# Reading a Binder Interface on the GroES Surface

## The chemical problem

The target was the co-chaperonin GroES from Planctomycetota, possibly one domain of it. GroES is the ring-shaped partner that caps the GroEL folding chamber. The site studied here mixes two chemistries at close quarters: oily side chains lie beside acidic ones, and a strand offers its backbone for pairing. A binder must bury grease without leaving charges unanswered.

Target sequence: MKLVPLGDKVVVRRLEAEEITVGGIVLPEQARERPKQGRVLSVGDGRLLSDGTRVDLGVKEGDRVLFNSYAGTEVKIREEELLIMREDEILAVVEGGA

The binder was a 91-residue miniprotein.

Starting binder sequence: SERLLARKKFFIPDKGGNLLALILMYYEVDRQGVKTPYVRFIFVDEKGNEKVFRAPEKNAEAAVPLIAEQVGVSARDLLRNLREFMREVHN

Co-folded model of the target and the binder:
């Protein structure tokens, strides 16, 4: 089952920040903030303007995106923790990468 | 579609030396004809590996700390270069 947001909302799965140092040591999770990146799972159908036109969102399914750690609202669906956020809470898209 | 409006090339220090960095201004036109200005950040290390980020112009400064962290460069240095670029673009 996929959560499909309305309007200008986007569903994002947080990606874990890379924690491994050059020496291969993984930082304790308690010592780091919540991840500031995620993968877009689904997008709303766009922002409805006052004149009735619908503007497409600037992100799409599969995009890797950057956002502040406090952005969005956490929800849990079938043991999966997801974020629902407004498009404008997404600050950047990572391009050309995994 | 995209249309390039301006670019700035510079070197920015990281842990392993200097990265080649580019900041590009462009706009995209959606299927309704709406133009949205974007900034693209490109960083190239000495092996030729690239990291590329796209931010709406209105978010570009706010995105800098996150982009800098992803790349491993000074957010202050990156922001200074972005602001210099924006002054040139808007002059």
């Amino acid at each position: 089952m996929k959560l499909v947001p309305l309007g200008d909302k986007v569903v994002v799965r947080r990606l874990e920040a890379e924690e491994i140092t050059v020496g291969g040591i993984v930082l304790p999770e308690q010592a780091r903030e919540r991840p500031k990146q995620g993968r877009v799972l689904s997008v709303g159908d766009g922002r409805l303007l006052s004149d009735g036109t619908r503007v497409d969102l600037g992100v799409k399914e599969g995009d890797r995106v950057l956002f502040n750690s406090y952005a969005g609202t956490e929800v849990k669906i079938r043991e999966e923790e997801l974020l629902i956020m407004r498009e404008d809470e997404i600050l950047a898209v990572v391009e050309g990468g995994a | 579609s995209e249309r390039l409006l301006a670019r700035k090339k510079f070197f920015i220090p990281d842990k392993g030396g200097n990265l080649l960095a580019l900041i590009l201004m462009y706009y995209e036109v959606d299927r309704q004809g709406v133009k949205t200005p974007y900034v693209r950040f490109i960083f190239v290390d000495e092996k030729g590996n690239e990291k590329v980020f796209r931010a709406p112009e209105k978010n570009a400064e706010a995105a800098v700390p996150l982009i800098a962290e992803q790349v491993g460069v000074s957010a202050r240095d990156l922001l200074r270069n972005l602001r210099e670029f924006m002054r040139e673009v808007h002059n």

In the starting model, three elements of the binder met the target. Strand 4 paired backbone to backbone with the target's Val93 and Glu95. Arginines on the strands faced the target's Asp56 and Glu95. Helix 1 laid Ala62, Ala63 and Leu66 over the target's Leu91 and its neighbors. Every structure and every outcome below was computed, not measured, so each is a prediction about the interface.

At each step, changes were made to the parent sequence, meaning the best design so far. Most steps combined two changes, which limits what can be credited to either.

## Strand arginines and the helix leucine

Step 1 made R31K on strand 2 and L66A on helix 1. The variant ranked far worse, and the starting design remained the parent sequence. Arg31 had formed a salt bridge with the target's Asp56, while Lys31 held no steady contact. Leu66 had packed against the target's Lys36, Leu66, Phe67 and Leu91, but Ala66 reached only Pro35. Alanine was probably too small to cover that patch.

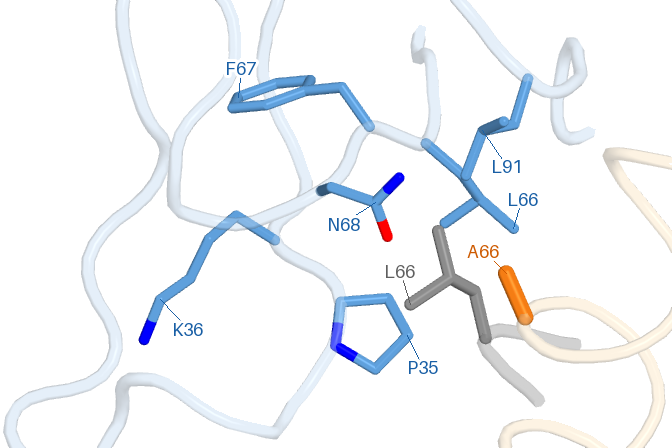
Close-up of L66A, with the old side chain gray, the new one orange and the target's Pro35, Lys36, Leu66, Phe67, Asn68 and Leu91 blue. Here and below, any dashes link polar atoms that lie close in one sampled model; the text goes by what most predictions agree on, which may be fewer bonds.

Step 2 made R40W on strand 3 and L66F on helix 1. Predicted binding was far weaker, so the parent sequence stood. Arg40 had formed a salt bridge with the target's Glu95, which an uncharged tryptophan cannot do. The model gave no trustworthy placement for the variant, so its contacts cannot show how Phe66 fared.

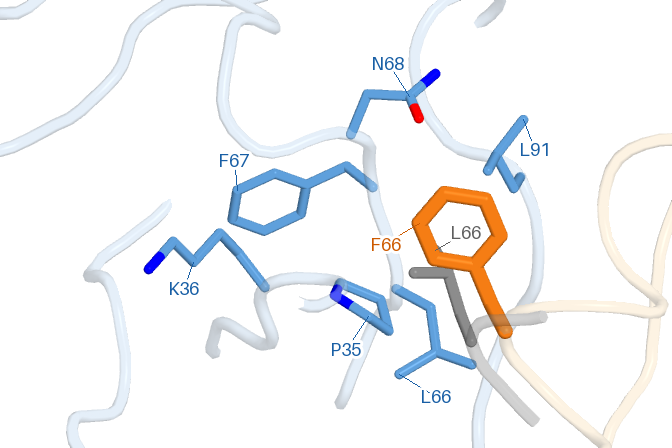
Close-up of L66F, with the target's Pro35, Lys36, Leu66, Phe67, Asn68 and Leu91 drawn.

Step 3 made Y38H on strand 3 and R54L on strand 4. The pair was inferior by the score, and the parent sequence was kept. Tyr38 had only brushed the target's Gly58, and His38 held nothing steadily. Arg54 lost more: its side chain had hydrogen-bonded to the backbone of Gly58 and formed a salt bridge with Glu95. Leu54 kept the backbone pairing with Val93 and some packing on Glu95, but an oily side chain could not replace the charge, a likely part of the loss.

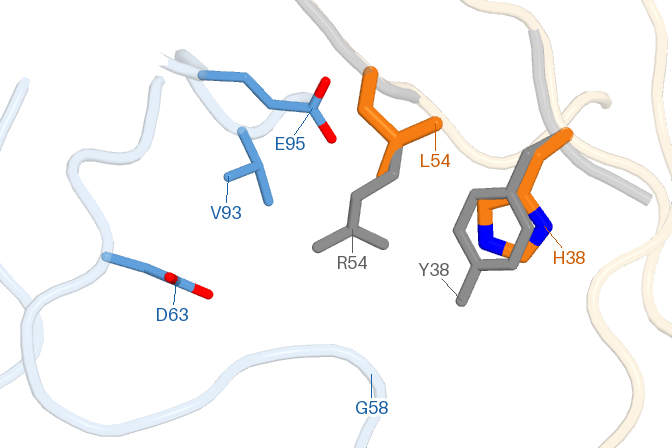
Close-up of R54L and Y38H, with the target's Gly58, Asp63, Val93 and Glu95 drawn.

Step 4 made V52A on strand 4 and A63F on helix 1. Predicted affinity fell sharply, and the parent sequence did not change. Val52 had paired through its backbone with the target's Glu95 and packed on it, while Ala63 had sat against Leu91. No reliable pose came out for the variant. One possibility is that phenylalanine was too bulky where alanine had fitted, but the contacts cannot confirm it.

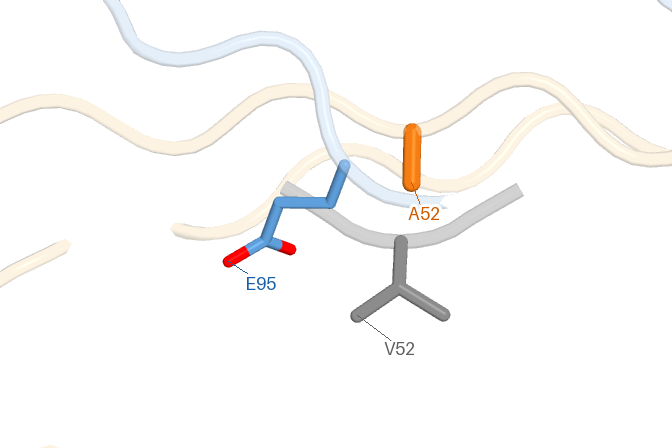
Close-up of V52A, with the target's Glu95 drawn.

## Around Asp88 and Glu95

Step 5 made V52A again, this time with N59H on helix 1. The variant ranked better and became the new parent sequence. Ala52 kept both the backbone pairing with the target's Glu95 and the packing on it. Asn59 had hydrogen-bonded to the backbone of Ile90; His59 instead hydrogen-bonded to both the side chain and the backbone of Asp88, while still packing on Leu91. A polar ring that can meet an acid and also lie on a leucine plausibly suits this corner. Arg54 also gained a salt bridge with Asp63, so the histidine cannot take all the credit.

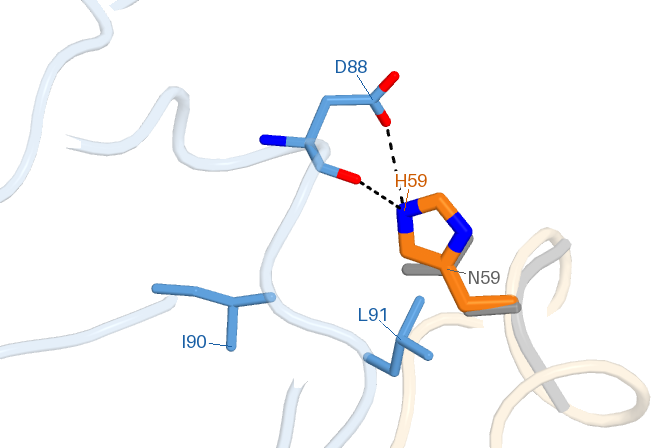
Close-up of N59H, with the target's Asp88, Ile90 and Leu91 drawn.

Step 6 made D30W on strand 2 and L66I on helix 1. This pair was superior by the score and was carried forward as the parent sequence. Asp30 had stood near the target's Asp56, like charge facing like charge. Trp30 made no steady contact of its own, so relief of that repulsion may have mattered more than anything the tryptophan added. Nearby, Gln32 now hydrogen-bonded to the backbone of Arg54 and Asp56 and packed on Val55. Ile66 kept its predecessor's packing on Lys36, Leu66 and Phe67. Which change helped was not isolated.

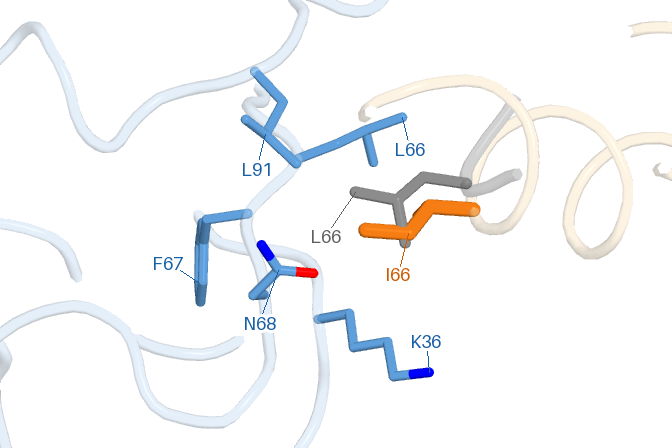
Close-up of L66I, with the target's Lys36, Leu66, Phe67, Asn68 and Leu91 drawn.

Step 7 made I23Y on strand 2 and K58R on helix 1. The result was level with the parent sequence, which was retained. Residue 23 touched nothing steadily before or after. Lys58 had formed a salt bridge with the target's Asp88, and Arg58 formed the same one. Either positive charge apparently serves there.

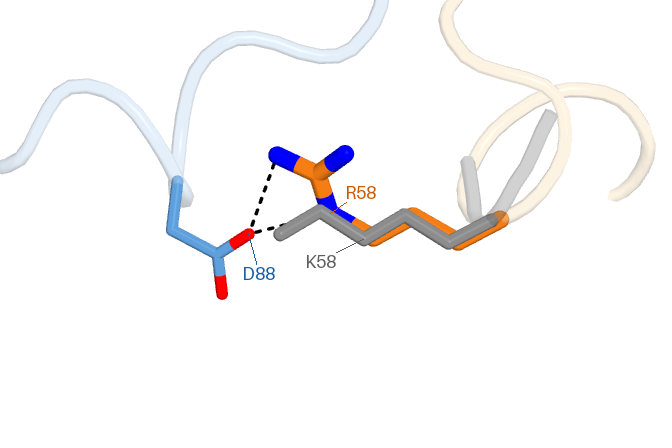
Close-up of K58R, with the target's Asp88 drawn.

Step 8 made W30E on strand 2 and A52I on strand 4. Predicted binding was essentially unchanged, and the parent sequence stayed in place. Neither Trp30 nor Glu30 held a steady contact. Ile52 kept the backbone pairing with the target's Glu95 and added packing on it, but Arg40 lost its own packing on that residue. Small gains and losses may simply have cancelled.

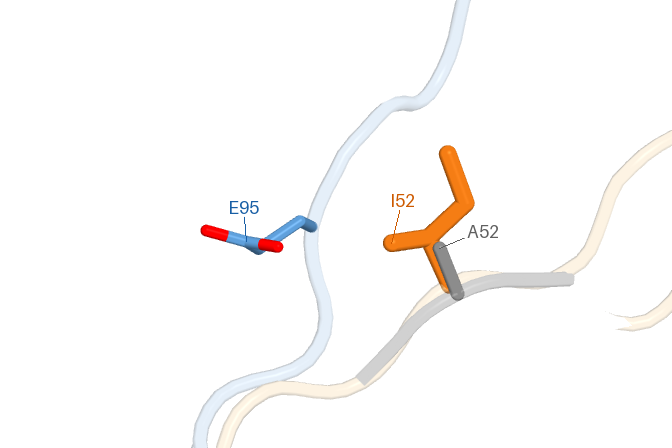
Close-up of A52I, with the target's Glu95 drawn.

## The Asp56 loop and the oily patch

Step 9 made Y38G on strand 3 and P56L at the end of strand 4. The variant ranked far worse, leaving the parent sequence as it was. Tyr38 had only grazed the target's Gly58, and Pro56 had only grazed Leu91. With such slight contacts lost and no dependable pose for the variant, the interface does not explain so large a drop.

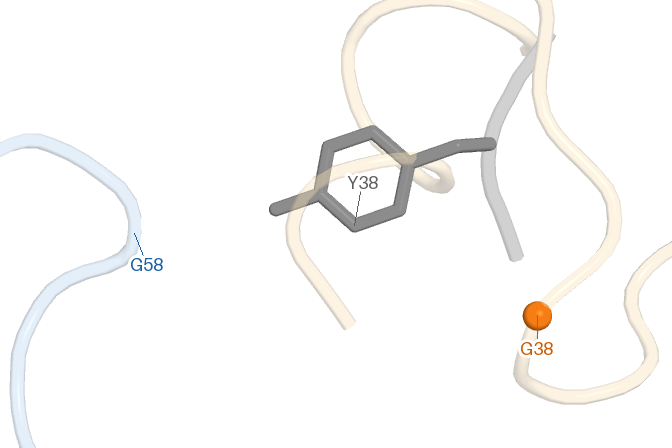
Close-up of Y38G, with the variant laid onto the earlier design's pose and the target's Gly58 drawn.

Step 10 made Q32L in a loop and Q70F on helix 1. Predicted affinity fell, and the parent sequence was kept. Gln32 had hydrogen-bonded to the backbone of the target's Arg54 and Asp56; Leu32 merely skimmed them, since its side chain has no polar group to offer. Phe70 gave up a hydrogen bond to Gln37 but packed on Gln37 and Leu66. That extra packing did not rescue the pair.

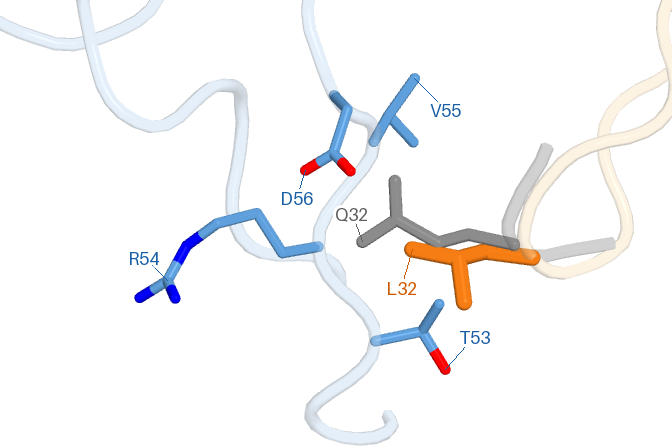
Close-up of Q32L, with the target's Thr53, Arg54, Val55 and Asp56 drawn.

Step 11 made H59N and I66Y, both on helix 1. The pair ranked worse, so the parent sequence remained. Asn59 returned to the backbone of the target's Ile90 and lost the hydrogen bonds to Asp88, and Lys58 lost its salt bridge with Asp88 as well. Tyr66 actually touched more than Ile66 had, adding Asn68 and Leu91. Losing the polar contacts at Asp88 may have outweighed that gain.

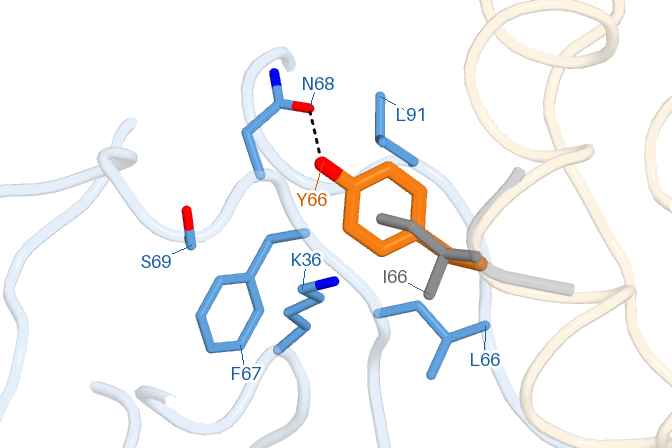
Close-up of I66Y, with the target's Lys36, Leu66, Phe67, Asn68, Ser69 and Leu91 drawn.

Step 12 made R54N on strand 4 and I66F on helix 1. Predicted binding was far weaker, and the parent sequence held. Asn54 kept its backbone pairing with the target's Val93, but the salt bridges to Asp63 and Glu95 and the hydrogen bond to Gly58's backbone disappeared. Phe66 left Lys36 and Leu66 for Pro35, Asn68 and Leu91. Asparagine's lack of charge is one likely reason for the drop, though Phe66 may share the blame.

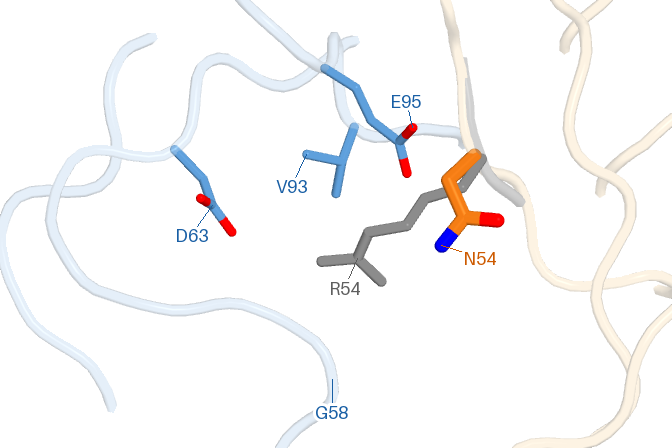
Close-up of R54N, with the target's Gly58, Asp63, Val93 and Glu95 drawn.

Step 13 made Q32V in the loop and A63I on helix 1. The variant was far inferior by the score, and the parent sequence was unchanged. Val32 only brushed the target's Thr53 and Arg54, probably because it cannot hydrogen-bond through its side chain. Ile63 packed more widely than Ala63, on Leu66, Leu91 and Ala92. Meanwhile Lys58 and His59 lost side-chain contacts with Asp88, so wider packing did not mean a better interface.

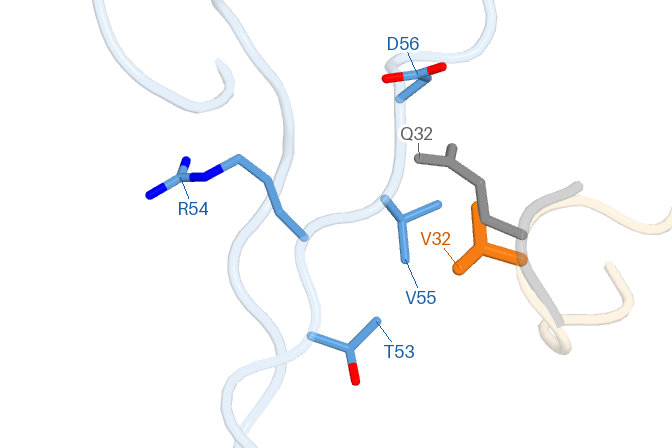
Close-up of Q32V, with the target's Thr53, Arg54, Val55 and Asp56 drawn.

## Strand 4, strand 2 and the helix face

Step 14 made A55S on strand 4 and I66L on helix 1. The outcome matched the parent sequence, which was not replaced. Ser55 kept its packing on the target's Ala92 and added a hydrogen bond to the backbone of Leu91. Leu66 packed on the same three residues as Ile66. The two are similar in size and oiliness, which fits the flat result.

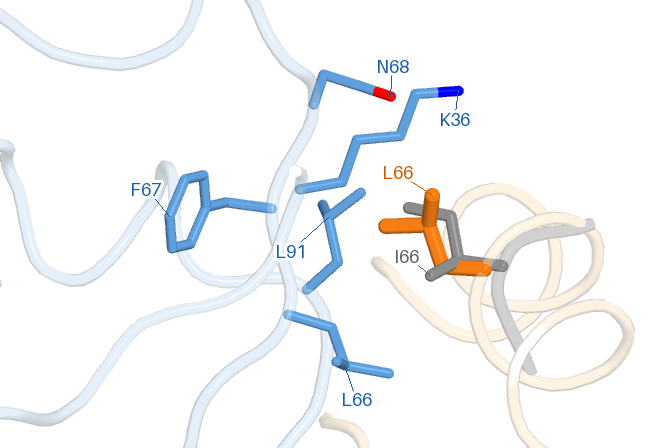
Close-up of I66L, made alongside A55S, with the target's Lys36, Leu66, Phe67, Asn68 and Leu91 drawn.

Step 15 made R31M on strand 2 and I66L on helix 1. Predicted affinity neither rose nor fell appreciably, and the parent sequence stayed. Arg31 had hydrogen-bonded to the backbone of the target's Asp56 and packed on that residue. Met31 kept only the packing, which may have been enough here. Leu66 again covered the same patch.

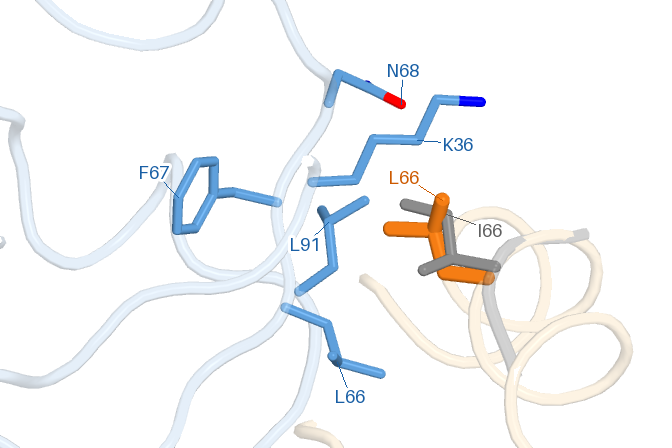
Close-up of I66L, made alongside R31M, with the target's Lys36, Leu66, Phe67, Asn68 and Leu91 drawn.

Step 16 made A62M and I67F on helix 1. The pair ranked worse, and the parent sequence was retained. Met62 still packed on the target's Leu91, and Phe67 packed on Leu66 and Ala92, which Ile67 had barely met. Yet Lys58 lost its salt bridge with Asp88, and His59 lost its hydrogen bond to that side chain. The larger side chains may have disturbed the helix's fit.

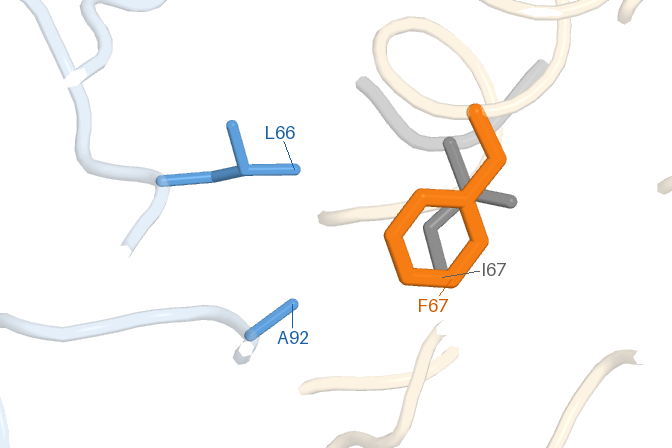
Close-up of I67F, with the target's Leu66 and Ala92 drawn.

Step 17 made A55E on strand 4 and A62E on helix 1. The changes are expected to hurt badly, and the parent sequence stood. Ala55 had packed on the target's Ala92, and Ala62 on Leu91. The variant had no dependable pose, but placing two negative charges against oily residues is a likely cause.

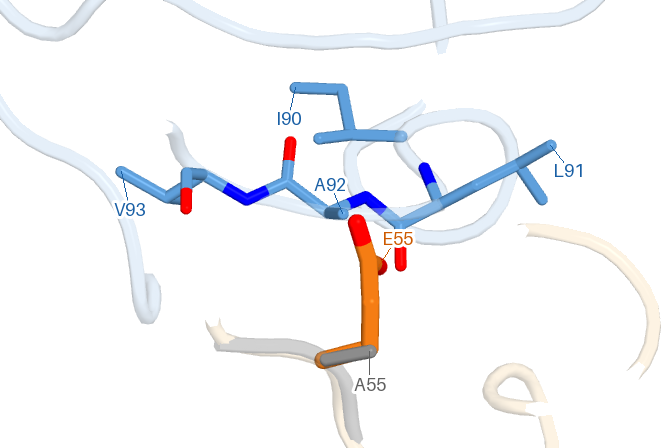
Close-up of A55E, with the variant laid onto the earlier design's pose and the target's Ile90, Leu91, Ala92 and Val93 drawn.

Step 18 made Q32N in the loop and I66L on helix 1. It tied with the parent sequence, which was kept. Asn32 still hydrogen-bonded to the backbone of the target's Asp56 and packed on Val55, though it lost Arg54. Keeping a polar amide probably preserved enough of the interaction. Leu66 once more packed as Ile66 had.

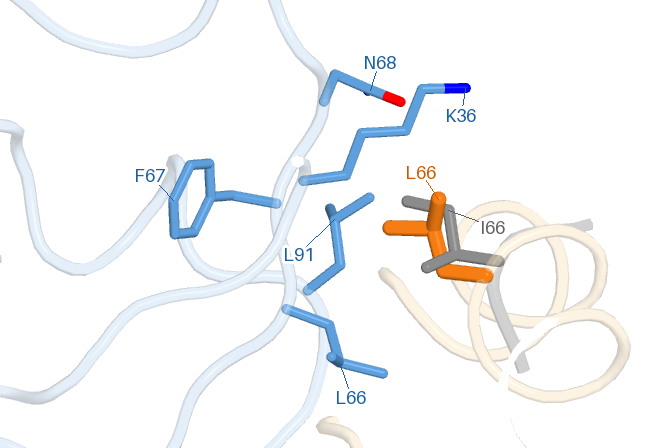
Close-up of I66L, made alongside Q32N, with the target's Lys36, Leu66, Phe67, Asn68 and Leu91 drawn.

## The resulting design

The overall best was the variant from Step 6, which carried D30W, V52A, N59H and L66I relative to the start. It ranked far better than the starting design, and its interface was predicted with confidence.

Final binder sequence: SERLLARKKFFIPDKGGNLLALILMYYEVWRQGVKTPYVRFIFVDEKGNEKAFRAPEKHAEAAVPIIAEQVGVSARDLLRNLREFMREVHN

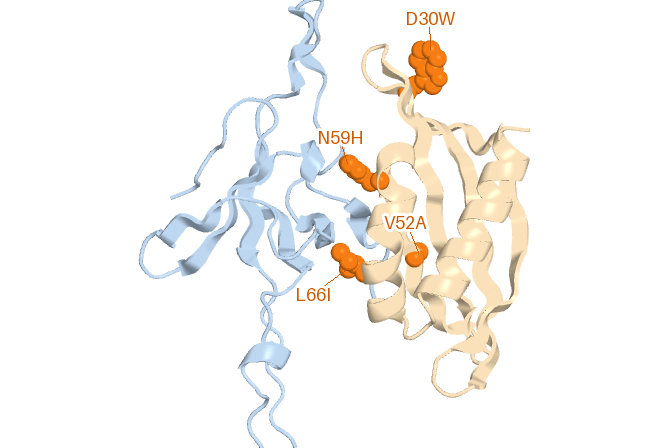
The whole final complex, with the target pale blue, the binder pale orange and the side chains that differ from the start shown as orange spheres.

## What this target wants from a binder

The predictions favor a positive charge at strand 4. Arg54 answered the target's Asp63 and Glu95, and both replacements, leucine and asparagine, ranked worse, though each had a partner change. Arg40 also met Glu95, and its one replacement, tryptophan, failed in company. At position 58, lysine and arginine served equally against Asp88.

Position 32 favors a side-chain amide. Glutamine and asparagine held the backbone near Asp56, while the pairs containing leucine or valine fell. Position 59 favors histidine, which reached Asp88 while resting on Leu91, though it was never tested alone. Position 31 is less clear: methionine was tolerated, whereas lysine appeared only in a failed pair.

Position 66 favors a mid-sized oily side chain. Isoleucine and leucine packed alike, and every pair containing alanine, phenylalanine or tyrosine there ranked worse. Positions 55, 62 and 63 are best kept small where they meet Leu91 and Ala92. Serine was tolerated at 55, but the pairs that put larger or acidic side chains at these positions lost ground. Position 52 looks forgiving, since its backbone did the pairing with Glu95.

Avoid acids against the oily patch, and be wary of bulk added to the helix face. Above all, do not judge a change by its new contacts alone: several variants packed more widely yet ranked worse, often as contacts with Asp88 were lost.